# Mutating an antibody against a DUF465 domain-containing protein

The target was a DUF465 domain-containing protein from Alteromonadales: MTIEKHDLLHEFPDHHHTIRHLKMHDNHFAKLFNQYNELDQEVRHIEEGITAKSDEYLETCKKVRVKLKDELFGMIKQTEATL

The starting antibody Fv, numbered sequentially along each chain: VH: QVQLQQSGPGLVKPSGTLSLTCAVSGAYVINLPGWSWVRQSPGRGLEWIGGIDLGGKTIYSPSLKSRVTMSVDQPKNQFSLHLTSVTAADTAVYYCARLAIDSSYWGQGTLVTVSS VL: DIQLTQSPSSLSVSVGDRVTITCRASQAISKSLAWYQQKPGKAPKLLLYAVSNLQSGVPSRFSGSGSGTDFTLTISSLQPEDFATYYCQHPSDYVFFGGGTKVEIK

In silico complex, binder last:
Amino acid sequence: MTIEKHDLLHEFPDHHHTIRHLKMHDNHFAKLFNQYNELDQEVRHIEEGITAKSDEYLETCKKVRVKLKDELFGMIKQTEATL
Amino acid sequence: QVQLQQSGPGLVKPSGTLSLTCAVSGAYVINLPGWSWVRQSPGRGLEWIGGIDLGGKTIYSPSLKSRVTMSVDQPKNQFSLHLTSVTAADTAVYYCARLAIDSSYWGQGTLVTVSS
Amino acid sequence: DIQLTQSPSSLSVSVGDRVTITCRASQAISKSLAWYQQKPGKAPKLLLYAVSNLQSGVPSRFSGSGSGTDFTLTISSLQPEDFATYYCQHPSDYVFFGGGTKVEIK
């Protein structure tokens, strides 16, 4: 079974330049970006079966990952709207 | 780059409360799992005390559960350890850490001595 | 409650030696086993996770194997910077550490 990556570069293929800009110039974006990627790795490890966590724990990680993704996308769109 | 900075007193009287705080930079504590306190005493190695998971949920080592509390100060982005009714057996170096599956981040360590 | 038993508790070895450290879990833990290195006065450093995955920046002379209850850390040719204490760790809802193996100069 192949577990797909959900990192932001794969989730937002048309926004790479904006992502790079925000990572370099906005500390809040950089924190959220790092946190999203860390949670995505956690979810992948659990789904690959290499660590034993409950289904409830896994679902909580996924909910927080979605929340972070939505916040990050909002910042991307706001930045692009000001160009 | 997550960084952890510990603070708290290094000397505690018997029957008192050991209290330590870990300040986190580079991530928000409530958005990641795996925030932990670990201690190490001579001859006993590393002992996990407990941790804070997503949303601030606490999990304590069964052997210490009756004496341990942990909490998150969300505005300051800090998490804390309180260990009550201490004895000489609680003398150790205490670390805060983030223990992820494929990475770990550690504070600098605090030697806490329980002595009259 | 899971116990991790490491052996040996210490090793006296020379640079260039092949070093093998074992960790035994009191019950099956699948591949949920990590290895840490700790030098005096420093916090532990993650070497391997999920038995055999090297952490970024860890030299390829470190390798891990095992499944279920019996796990091994191997250093193929010991270097001067590898003299340290090594711990196995099982991360689950609780976190368990082995008792440690001190690798020191002969």
């Amino acid at each position: 079974m192949t577990i797909e990556k959900h990192d932001l570069l794969h989730e937002f293929p048309d926004h790479h330049h904006t992502i790079r800009h925000l990572k370099m110039h906005d500390n809040h974006f950089a924190k959220l970006f790092n946190q999203y990627n860390e949670l995505d790795q956690e979810v992948r490890h659990i789904e690959e079966g290499i660590t034993a966590k409950s289904d409830e724990y896994l679902e909580t990680c996924k909910k927080v990952r979605v929340k972070l993704k939505d916040e990050l996308f909002g910042m991307i769109k706001q930045t692009e709207a000001t160009l | 780059q997550v960084q952890l900075q510990q603070s708290g007193p290094g000397l505690v009287k018997p029957s008192g409360t050991l209290s330590l705080t870990c300040a986190v930079s580079g991530a928000y504590v409530i958005n990641l799992p795996g925030w932990s306190w670990v201690r190490q005493s001579p001859g006993r190695g590393l002992e996990w005390i407990g941790g804070i998971d997503l949303g601030g949920k606490t999990i304590y080592s069964p052997s210490l559960k009756s004496r341990v509390t942990m909490s998150v100060d969300q505005p300051k982005n800090q998490f804390s350890l309180h260990l009550t009714s201490v004895t000489a057996a609680d003398t150790a170096v205490y670390y805060c850490a983030r223990l992820a599956i494929d990475s770990s981040y550690w504070g600098q360590g605090t030697l806490v001595t329980v002595s009259s | 409650d899971i116990q991790l038993t490491q052996s040996p508790s210490s090793l006296s070895v020379s640079v260039g030696d092949r070093v093998t450290i074992t960790c035994r879990a009191s019950q099956a833990i699948s591949k949920s086993l990590a290895w840490y290195q700790q030098k005096p006065g420093k916090a532990p450093k993650l070497l391997l996770y999920a038995v055999s995955n090297l952490q970024s920046g860890v030299p390829s002379r470190f390798s891990g194997s095992g499944s279920g209850t019996d796990f091994t850390l191997t250093i193929s040719s010991l270097q001067p910077e590898d003299f340290a204490t090594y711990y196995c760790q099982h991360p689950s809802d609780y976190v368990f550490f082995g008792g440690g193996t001190k690798v020191e100069i002969k």

Every structure and effect on binding described here was computed, not measured.

## Round 1: heavy-chain Asp102→Ala and Ser103→Asn

Both mutations lay in CDR-H3, where Asp102 hydrogen-bonded to target Gln41 and His45 and Ser103 grazed target Glu38. Per the model, binding improved over the starting design, and the pair was kept.

Ala102 only brushed the old partners, Asn103 lay loosely against target Glu38 and Gln41, and heavy-chain Pro33 gained contact with target Leu39. Removing a negative charge near an acidic helix may have outweighed the lost hydrogen bonds.

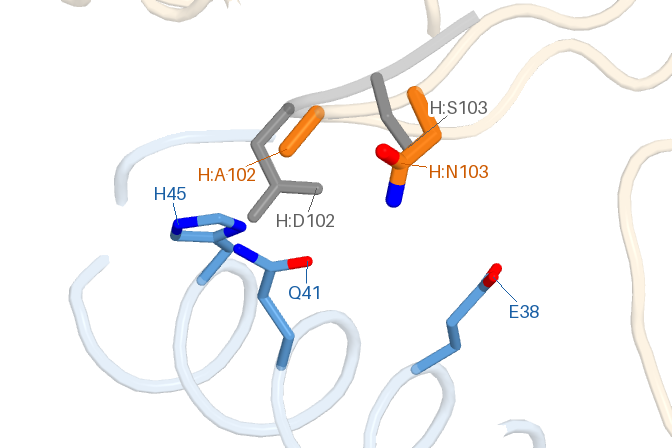
Heavy-chain Asp102→Ala and Ser103→Asn beside target Glu38, Gln41 and His45, with old side chains gray, new ones orange and target residues blue. Here and below, any dashes link polar atoms that lie close in one sampled model; the text counts only contacts that most of the models share.

## Round 2: heavy-chain Tyr28→Ser and Ile101→Lys

In CDR-H1, Tyr28 hydrogen-bonded to target His28 and lay against target Lys31, Leu32 and Gln35. In CDR-H3, Ile101 rested on target Glu42, His45 and Thr51. The variant was predicted to bind much worse and was dropped.

It could not be placed reliably on the target. Losing the ring or forcing a charge into a packing position could each have been responsible.

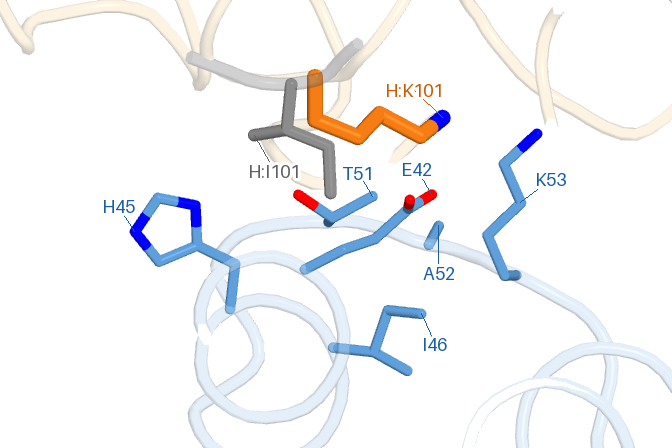
Heavy-chain Ile101→Lys with target Glu42, His45 and Thr51.

## Round 3: heavy-chain Arg98→Lys and Asn103→Gln

Arg98, in CDR-H3, formed a salt bridge with target Glu38, which Asn103 only skimmed. The mutant was expected to bind less tightly than the best design so far and was set aside.

Lys98 kept the bridge and Gln103 stayed peripheral, but heavy-chain Tyr105 lost its hydrogen bond to target Glu38. The geometry around this glutamate may have mattered as well as the charge.

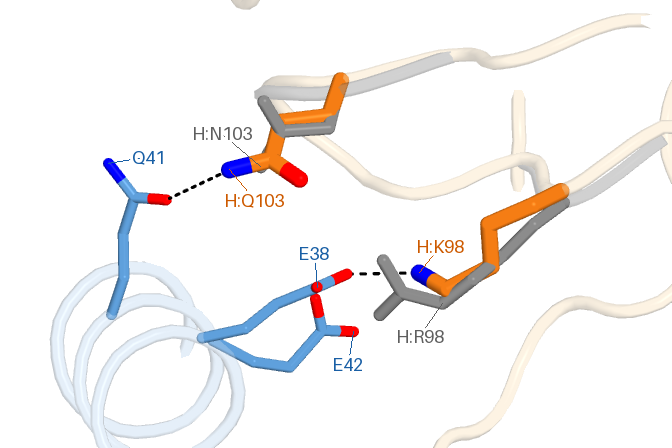
Heavy-chain Arg98→Lys and Asn103→Gln with target Glu38, Gln41 and Glu42.

## Round 4: heavy-chain Tyr28→Ser, Ile30→Pro and Asp53→Gln; light-chain Ser32→Ala

Heavy-chain Tyr28 still covered target His28, Lys31, Leu32 and Gln35, while Ile30 had no lasting partner. Asp53, in CDR-H2, leaned on target Tyr57, and light-chain Ser32, in CDR-L1, on target Thr51. Together the mutations increased predicted affinity and were carried forward.

Ser28 hydrogen-bonded to target Lys31 and kept a backbone bond to Gln35, while the other positions held their roles. Proline may have stiffened the loop, though no mutation could be credited alone. Tolerance of Ser28 here pointed tentatively to Lys101 as the problem in round 2.

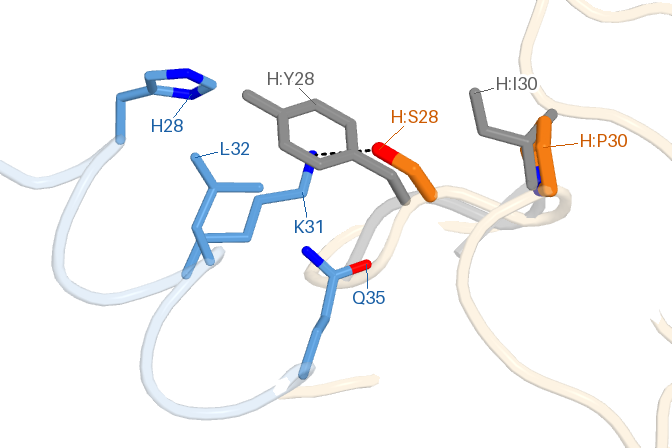
Heavy-chain Tyr28→Ser and Ile30→Pro with target His28, Lys31, Leu32 and Gln35.

## Round 5: heavy-chain Leu32→Arg; light-chain Ser30→Asn

Heavy-chain Leu32, in CDR-H1, sat against target Gln35, and light-chain Ser30, in CDR-L1, just reached target Gly49. Modelled binding fell sharply, and neither mutation was kept.

No dependable arrangement of the complex emerged. A long, charged arginine may have fitted poorly where leucine had met the helix.

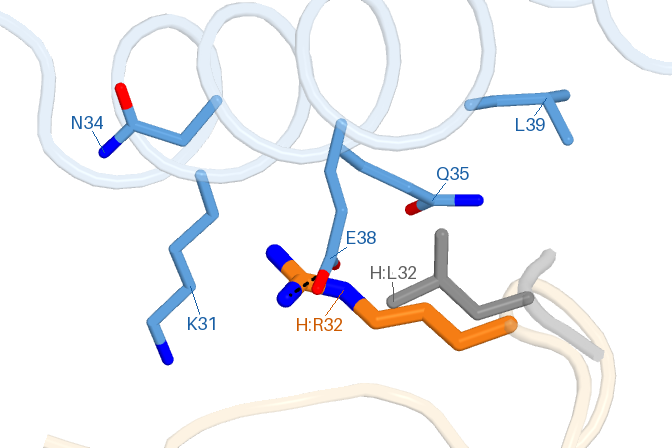
Heavy-chain Leu32→Arg with target Gln35, Glu38 and Leu39.

## Round 6: heavy-chain Ile101→Val; light-chain Pro91→Glu

Heavy-chain Ile101 contacted target Glu42, His45 and Thr51, and light-chain Pro91, in CDR-L3, made a backbone hydrogen bond to Thr51. The variant was predicted to bind better and became the best design so far.

Val101 still lay on target His45 and Thr51. Glu91 preserved the backbone bond but came close to the like charge of target Glu42. The gain may have come from resettling nearby: heavy-chain Leu32 reached target Leu39, and light-chain Ser30 and Ala32 engaged target Ile50, although other light-chain contacts lapsed.

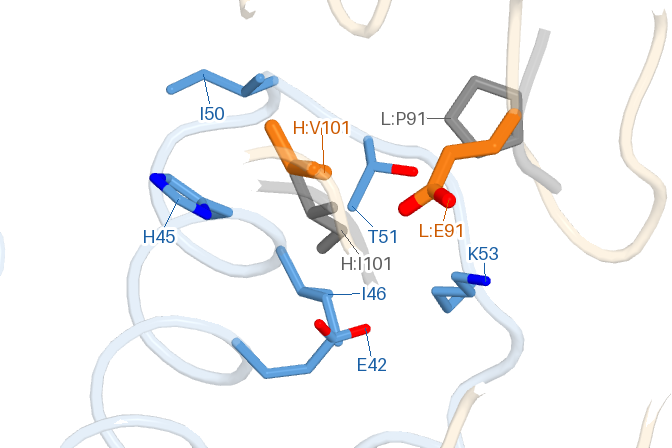
Heavy-chain Ile101→Val and light-chain Pro91→Glu with target Glu42, His45, Thr51 and Lys53.

## Round 7: heavy-chain Pro33→Leu and Lys57→Gln

Pro33, in CDR-H1, nestled against target Leu39, Glu42 and Tyr57, while Lys57, in CDR-H2, formed a salt bridge with target Glu56. The mutant was expected to bind far less tightly and was discarded.

Its position on the target was uncertain. Leucine may have crowded a site suited to proline's compact ring, and glutamine could not supply lysine's charge.

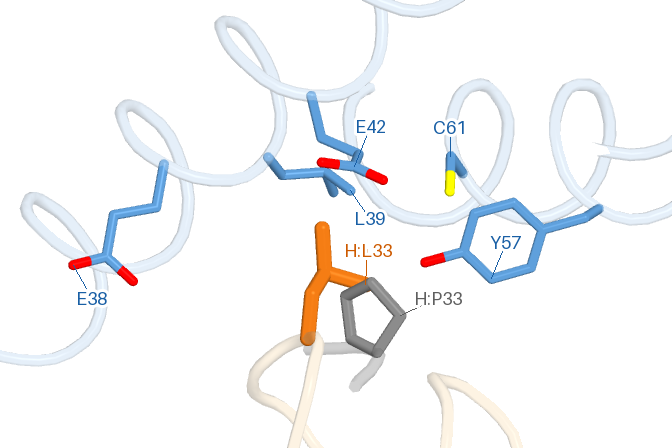
Heavy-chain Pro33→Leu with target Leu39, Glu42 and Tyr57.

## Round 8: heavy-chain Tyr105→Arg; light-chain Ser30→Tyr

Heavy-chain Tyr105, in CDR-H3, both touched and hydrogen-bonded to target Glu38. Light-chain Ser30 bonded to the backbone of target Ile50. The pair greatly decreased predicted affinity and was rejected.

Despite its complementary charge, Arg105 found no stable partner, and Tyr30 merely rested on target Gly49. Giving up well-placed hydroxyl groups probably contributed.

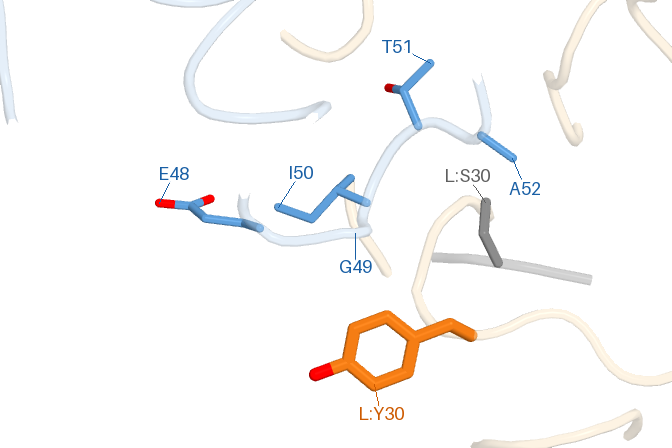
Light-chain Ser30→Tyr with target Gly49, Ile50 and Thr51.

## Round 9: heavy-chain Asn31→Asp; light-chain Glu91→Thr, Ser92→Gln and Asp93→Glu

Heavy-chain Asn31, in CDR-H1, touched target Gln35 and Leu68. In CDR-L3, Glu91 and Ser92 made backbone hydrogen bonds to target Thr51 and Lys53, respectively, while Asp93 skimmed the same loop. Per the model, binding dropped steeply, so the set was abandoned.

Asp31 gained a salt bridge with target Lys67, Gln92 kept its bond and Glu93 stayed marginal. However, Thr91 disengaged and heavy-chain Leu32 left target Leu39, losses that may have outweighed the new bridge.

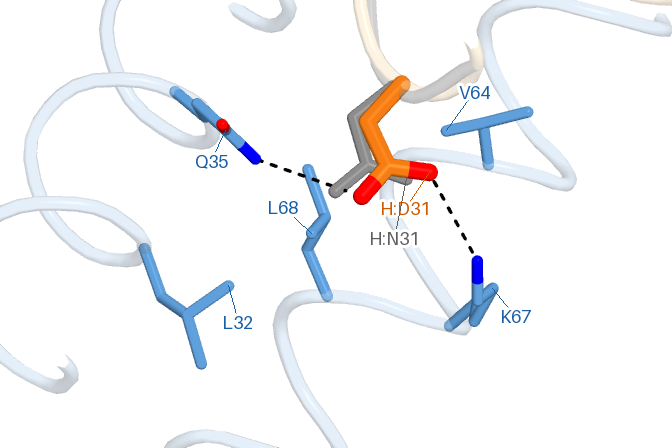
Heavy-chain Asn31→Asp with target Gln35, Lys67 and Leu68.

## Round 10: heavy-chain Ala27→Gln

Ala27, in CDR-H1, lay against target Gln35. The Gln27 variant was predicted to bind better and was adopted.

Glutamine kept that contact and added a hydrogen bond to target Glu38, while contacts shifted elsewhere, with heavy-chain Val101 moving onto target Gln41 and Glu42. As this was a lone mutation, the gain belonged to it, probably because its amide could reach the carboxylate.

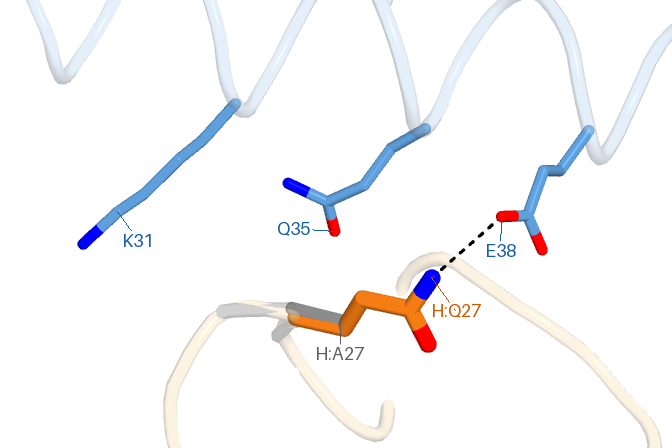
Heavy-chain Ala27→Gln with target Lys31, Gln35 and Glu38.

## Round 11: heavy-chain Ser28→Asn and Arg98→Asn

Ser28 made a backbone hydrogen bond to target Gln35, and Arg98 paired with target Glu38. The mutant was expected to bind much more weakly than the best design so far and went no further.

No trustworthy complex was obtained. A short, neutral asparagine could not reproduce the salt bridge, a plausible cause, although Asn28 may have shared the blame.

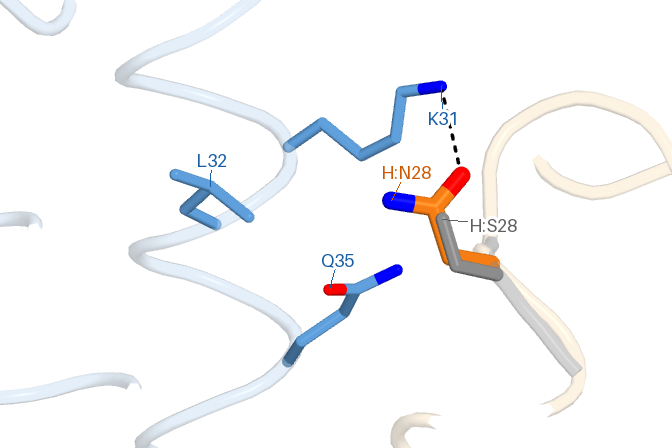
Heavy-chain Ser28→Asn with target Lys31, Leu32 and Gln35.

## Round 12: heavy-chain Asn31→Asp and Leu32→Tyr

Asn31 hydrogen-bonded to target Gln35 and touched Leu68, while heavy-chain Leu32 spanned target Gln35, Glu38 and Leu39. These mutations markedly lowered predicted affinity and were dropped.

Both new residues held only target Gln35, and heavy-chain Gln27 and Ser28 lost their hydrogen bonds. The bulky ring or the added charge may have dislodged CDR-H1.

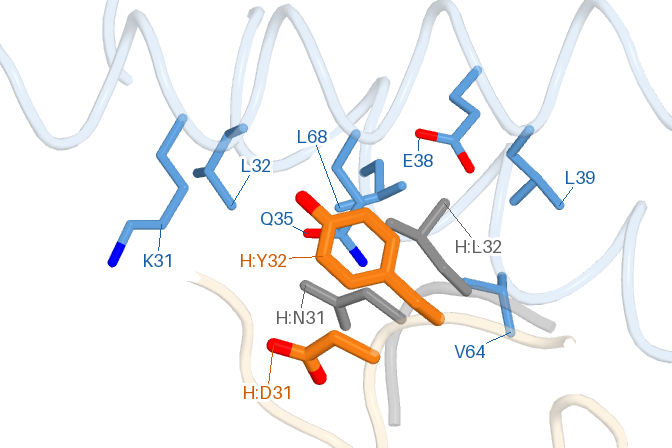
Heavy-chain Asn31→Asp and Leu32→Tyr with target Gln35, Glu38, Leu39 and Leu68.

## Round 13: heavy-chain Gln27→Asn

Gln27 rested on target Gln35 and hydrogen-bonded to Glu38. With the side chain shortened, modelled binding fell a long way, and glutamine was retained.

Asn27 only grazed the helix, and heavy-chain Ser28 and Val101 also lost contacts. The amide was unchanged but one methylene nearer the backbone, which suggested that it helped only when it could reach target Glu38.

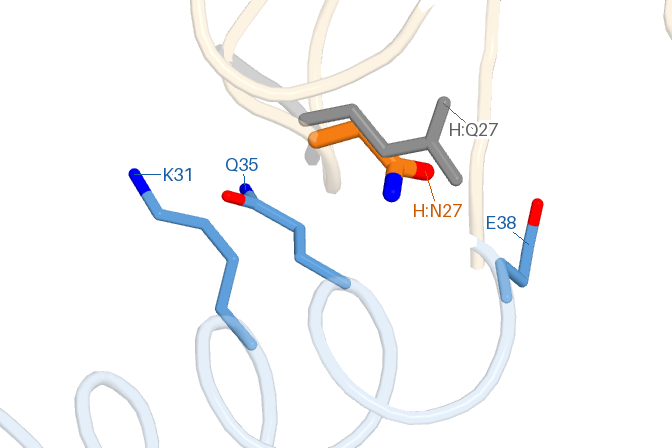
Heavy-chain Gln27→Asn with target Lys31, Gln35 and Glu38.

## Round 14: heavy-chain Ser28→Tyr and Leu32→Tyr

Ser28 bonded through the backbone to target Gln35, and heavy-chain Leu32 covered target Gln35, Glu38 and Leu39. The variant was predicted to bind far worse and was set aside.

The restored Tyr28 recovered none of its original contacts, and Tyr32 missed target Leu39, as in round 12. The remodelled loop may no longer have accommodated these rings.

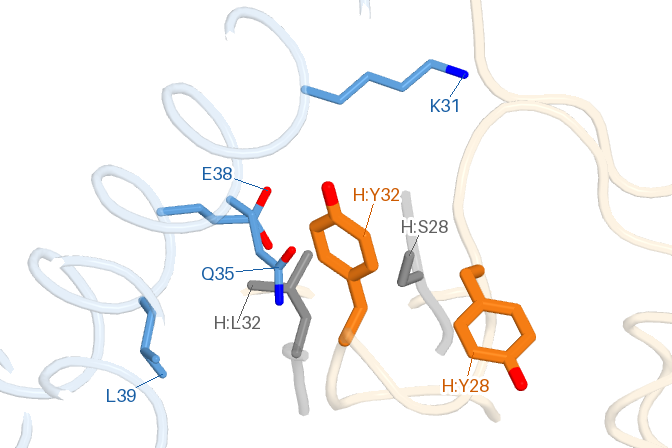
Heavy-chain Ser28→Tyr and Leu32→Tyr with target Lys31, Gln35, Glu38 and Leu39.

## Round 15: heavy-chain Ser28→Ile and Leu54→Glu; light-chain Ser30→Ile and Asp93→Ala

Heavy-chain Ser28 bonded to target Gln35, and Leu54, in CDR-H2, lay on target Cys61 and Val64. Light-chain Ser30 bonded to target Ile50, and Asp93 brushed target Ala52 and Lys53. The mutant was expected to bind much less tightly and was rejected.

Its placement remained unresolved. Burying a carboxylate against a nonpolar patch was one likely cost, and losing the light-chain Ser30 hydroxyl another.

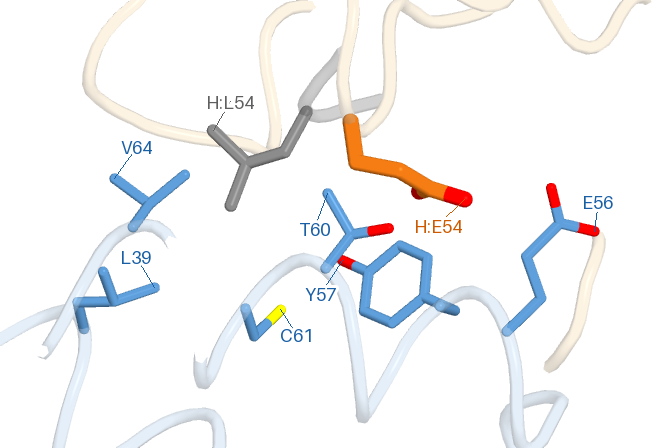
Heavy-chain Leu54→Glu, laid onto the earlier design's pose, with target Thr60, Cys61 and Val64.

## Round 16: heavy-chain Gln53→Tyr and Asn103→His; light-chain Ala32→Leu and Asp93→Tyr

Heavy-chain Gln53 leaned on target Tyr57, and light-chain Ala32 shared a backbone hydrogen bond with target Ile50. Heavy-chain Asn103 and light-chain Asp93 hardly met the target. The mutations sharply reduced predicted affinity and were not kept.

Each larger side chain found new packing, but light-chain Leu32 lost the backbone bond, and heavy-chain Gln27, Leu32 and Val101 lost packing along the target helix. Added bulk may have pushed the antibody off its better contacts.

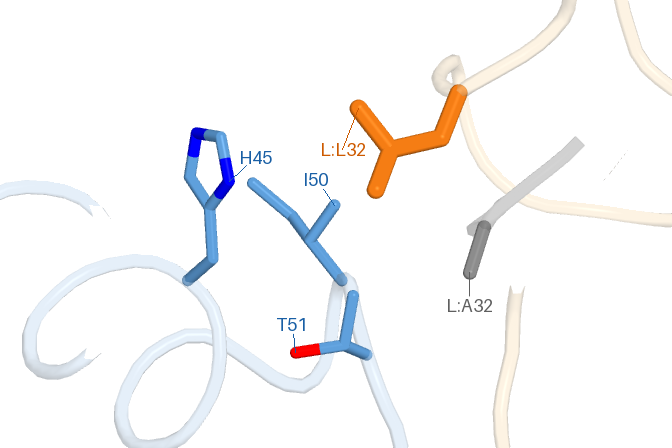
Light-chain Ala32→Leu with target His45, Ile50 and Thr51.

## The resulting design

The best design overall combined the mutations of rounds 1, 4, 6 and 10. It was predicted to bind far better than the starting antibody, with a confidently modelled interface.

Its sequence: VH: QVQLQQSGPGLVKPSGTLSLTCAVSGQSVPNLPGWSWVRQSPGRGLEWIGGIQLGGKTIYSPSLKSRVTMSVDQPKNQFSLHLTSVTAADTAVYYCARLAVANSYWGQGTLVTVSS VL: DIQLTQSPSSLSVSVGDRVTITCRASQAISKALAWYQQKPGKAPKLLLYAVSNLQSGVPSRFSGSGSGTDFTLTISSLQPEDFATYYCQHESDYVFFGGGTKVEIK

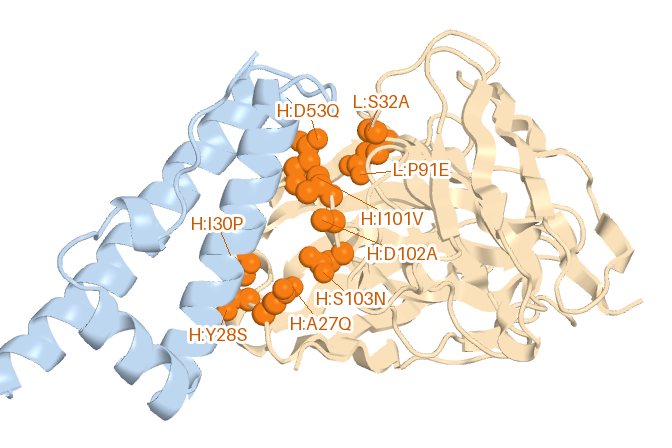
The final complex, with the target pale blue, the antibody pale orange and side chains differing from the start as orange spheres.

## What this target wants from a binder

The predictions favored surrounding target Glu38 with heavy-chain partners: Arg98 for a salt bridge, and Tyr105 and Gln27 for hydrogen bonds. Only position 27 was tested alone, and there glutamine beat both alanine and asparagine. Target Gln35 was served by a small heavy-chain Ser28 and a neutral Asn31.

Packing favored modest nonpolar heavy-chain residues: Leu32 against target Leu39, Pro33 against Glu42 and Tyr57, Leu54 against Cys61 and Val64, and Val101 against Gln41, Glu42 and His45. At the target's loop, small light-chain Ser30 and Ala32 bonded to the Ile50 backbone, while light-chain Glu91 and Ser92 held target Lys53 by a salt bridge and a backbone bond.

The predictions disfavored charges at those packing positions, bulkier residues beside target Ile50, and shortening the side chains that reached target Glu38, though most of this evidence came from combined mutations. New contacts were a poor bargain when established ones were lost with them.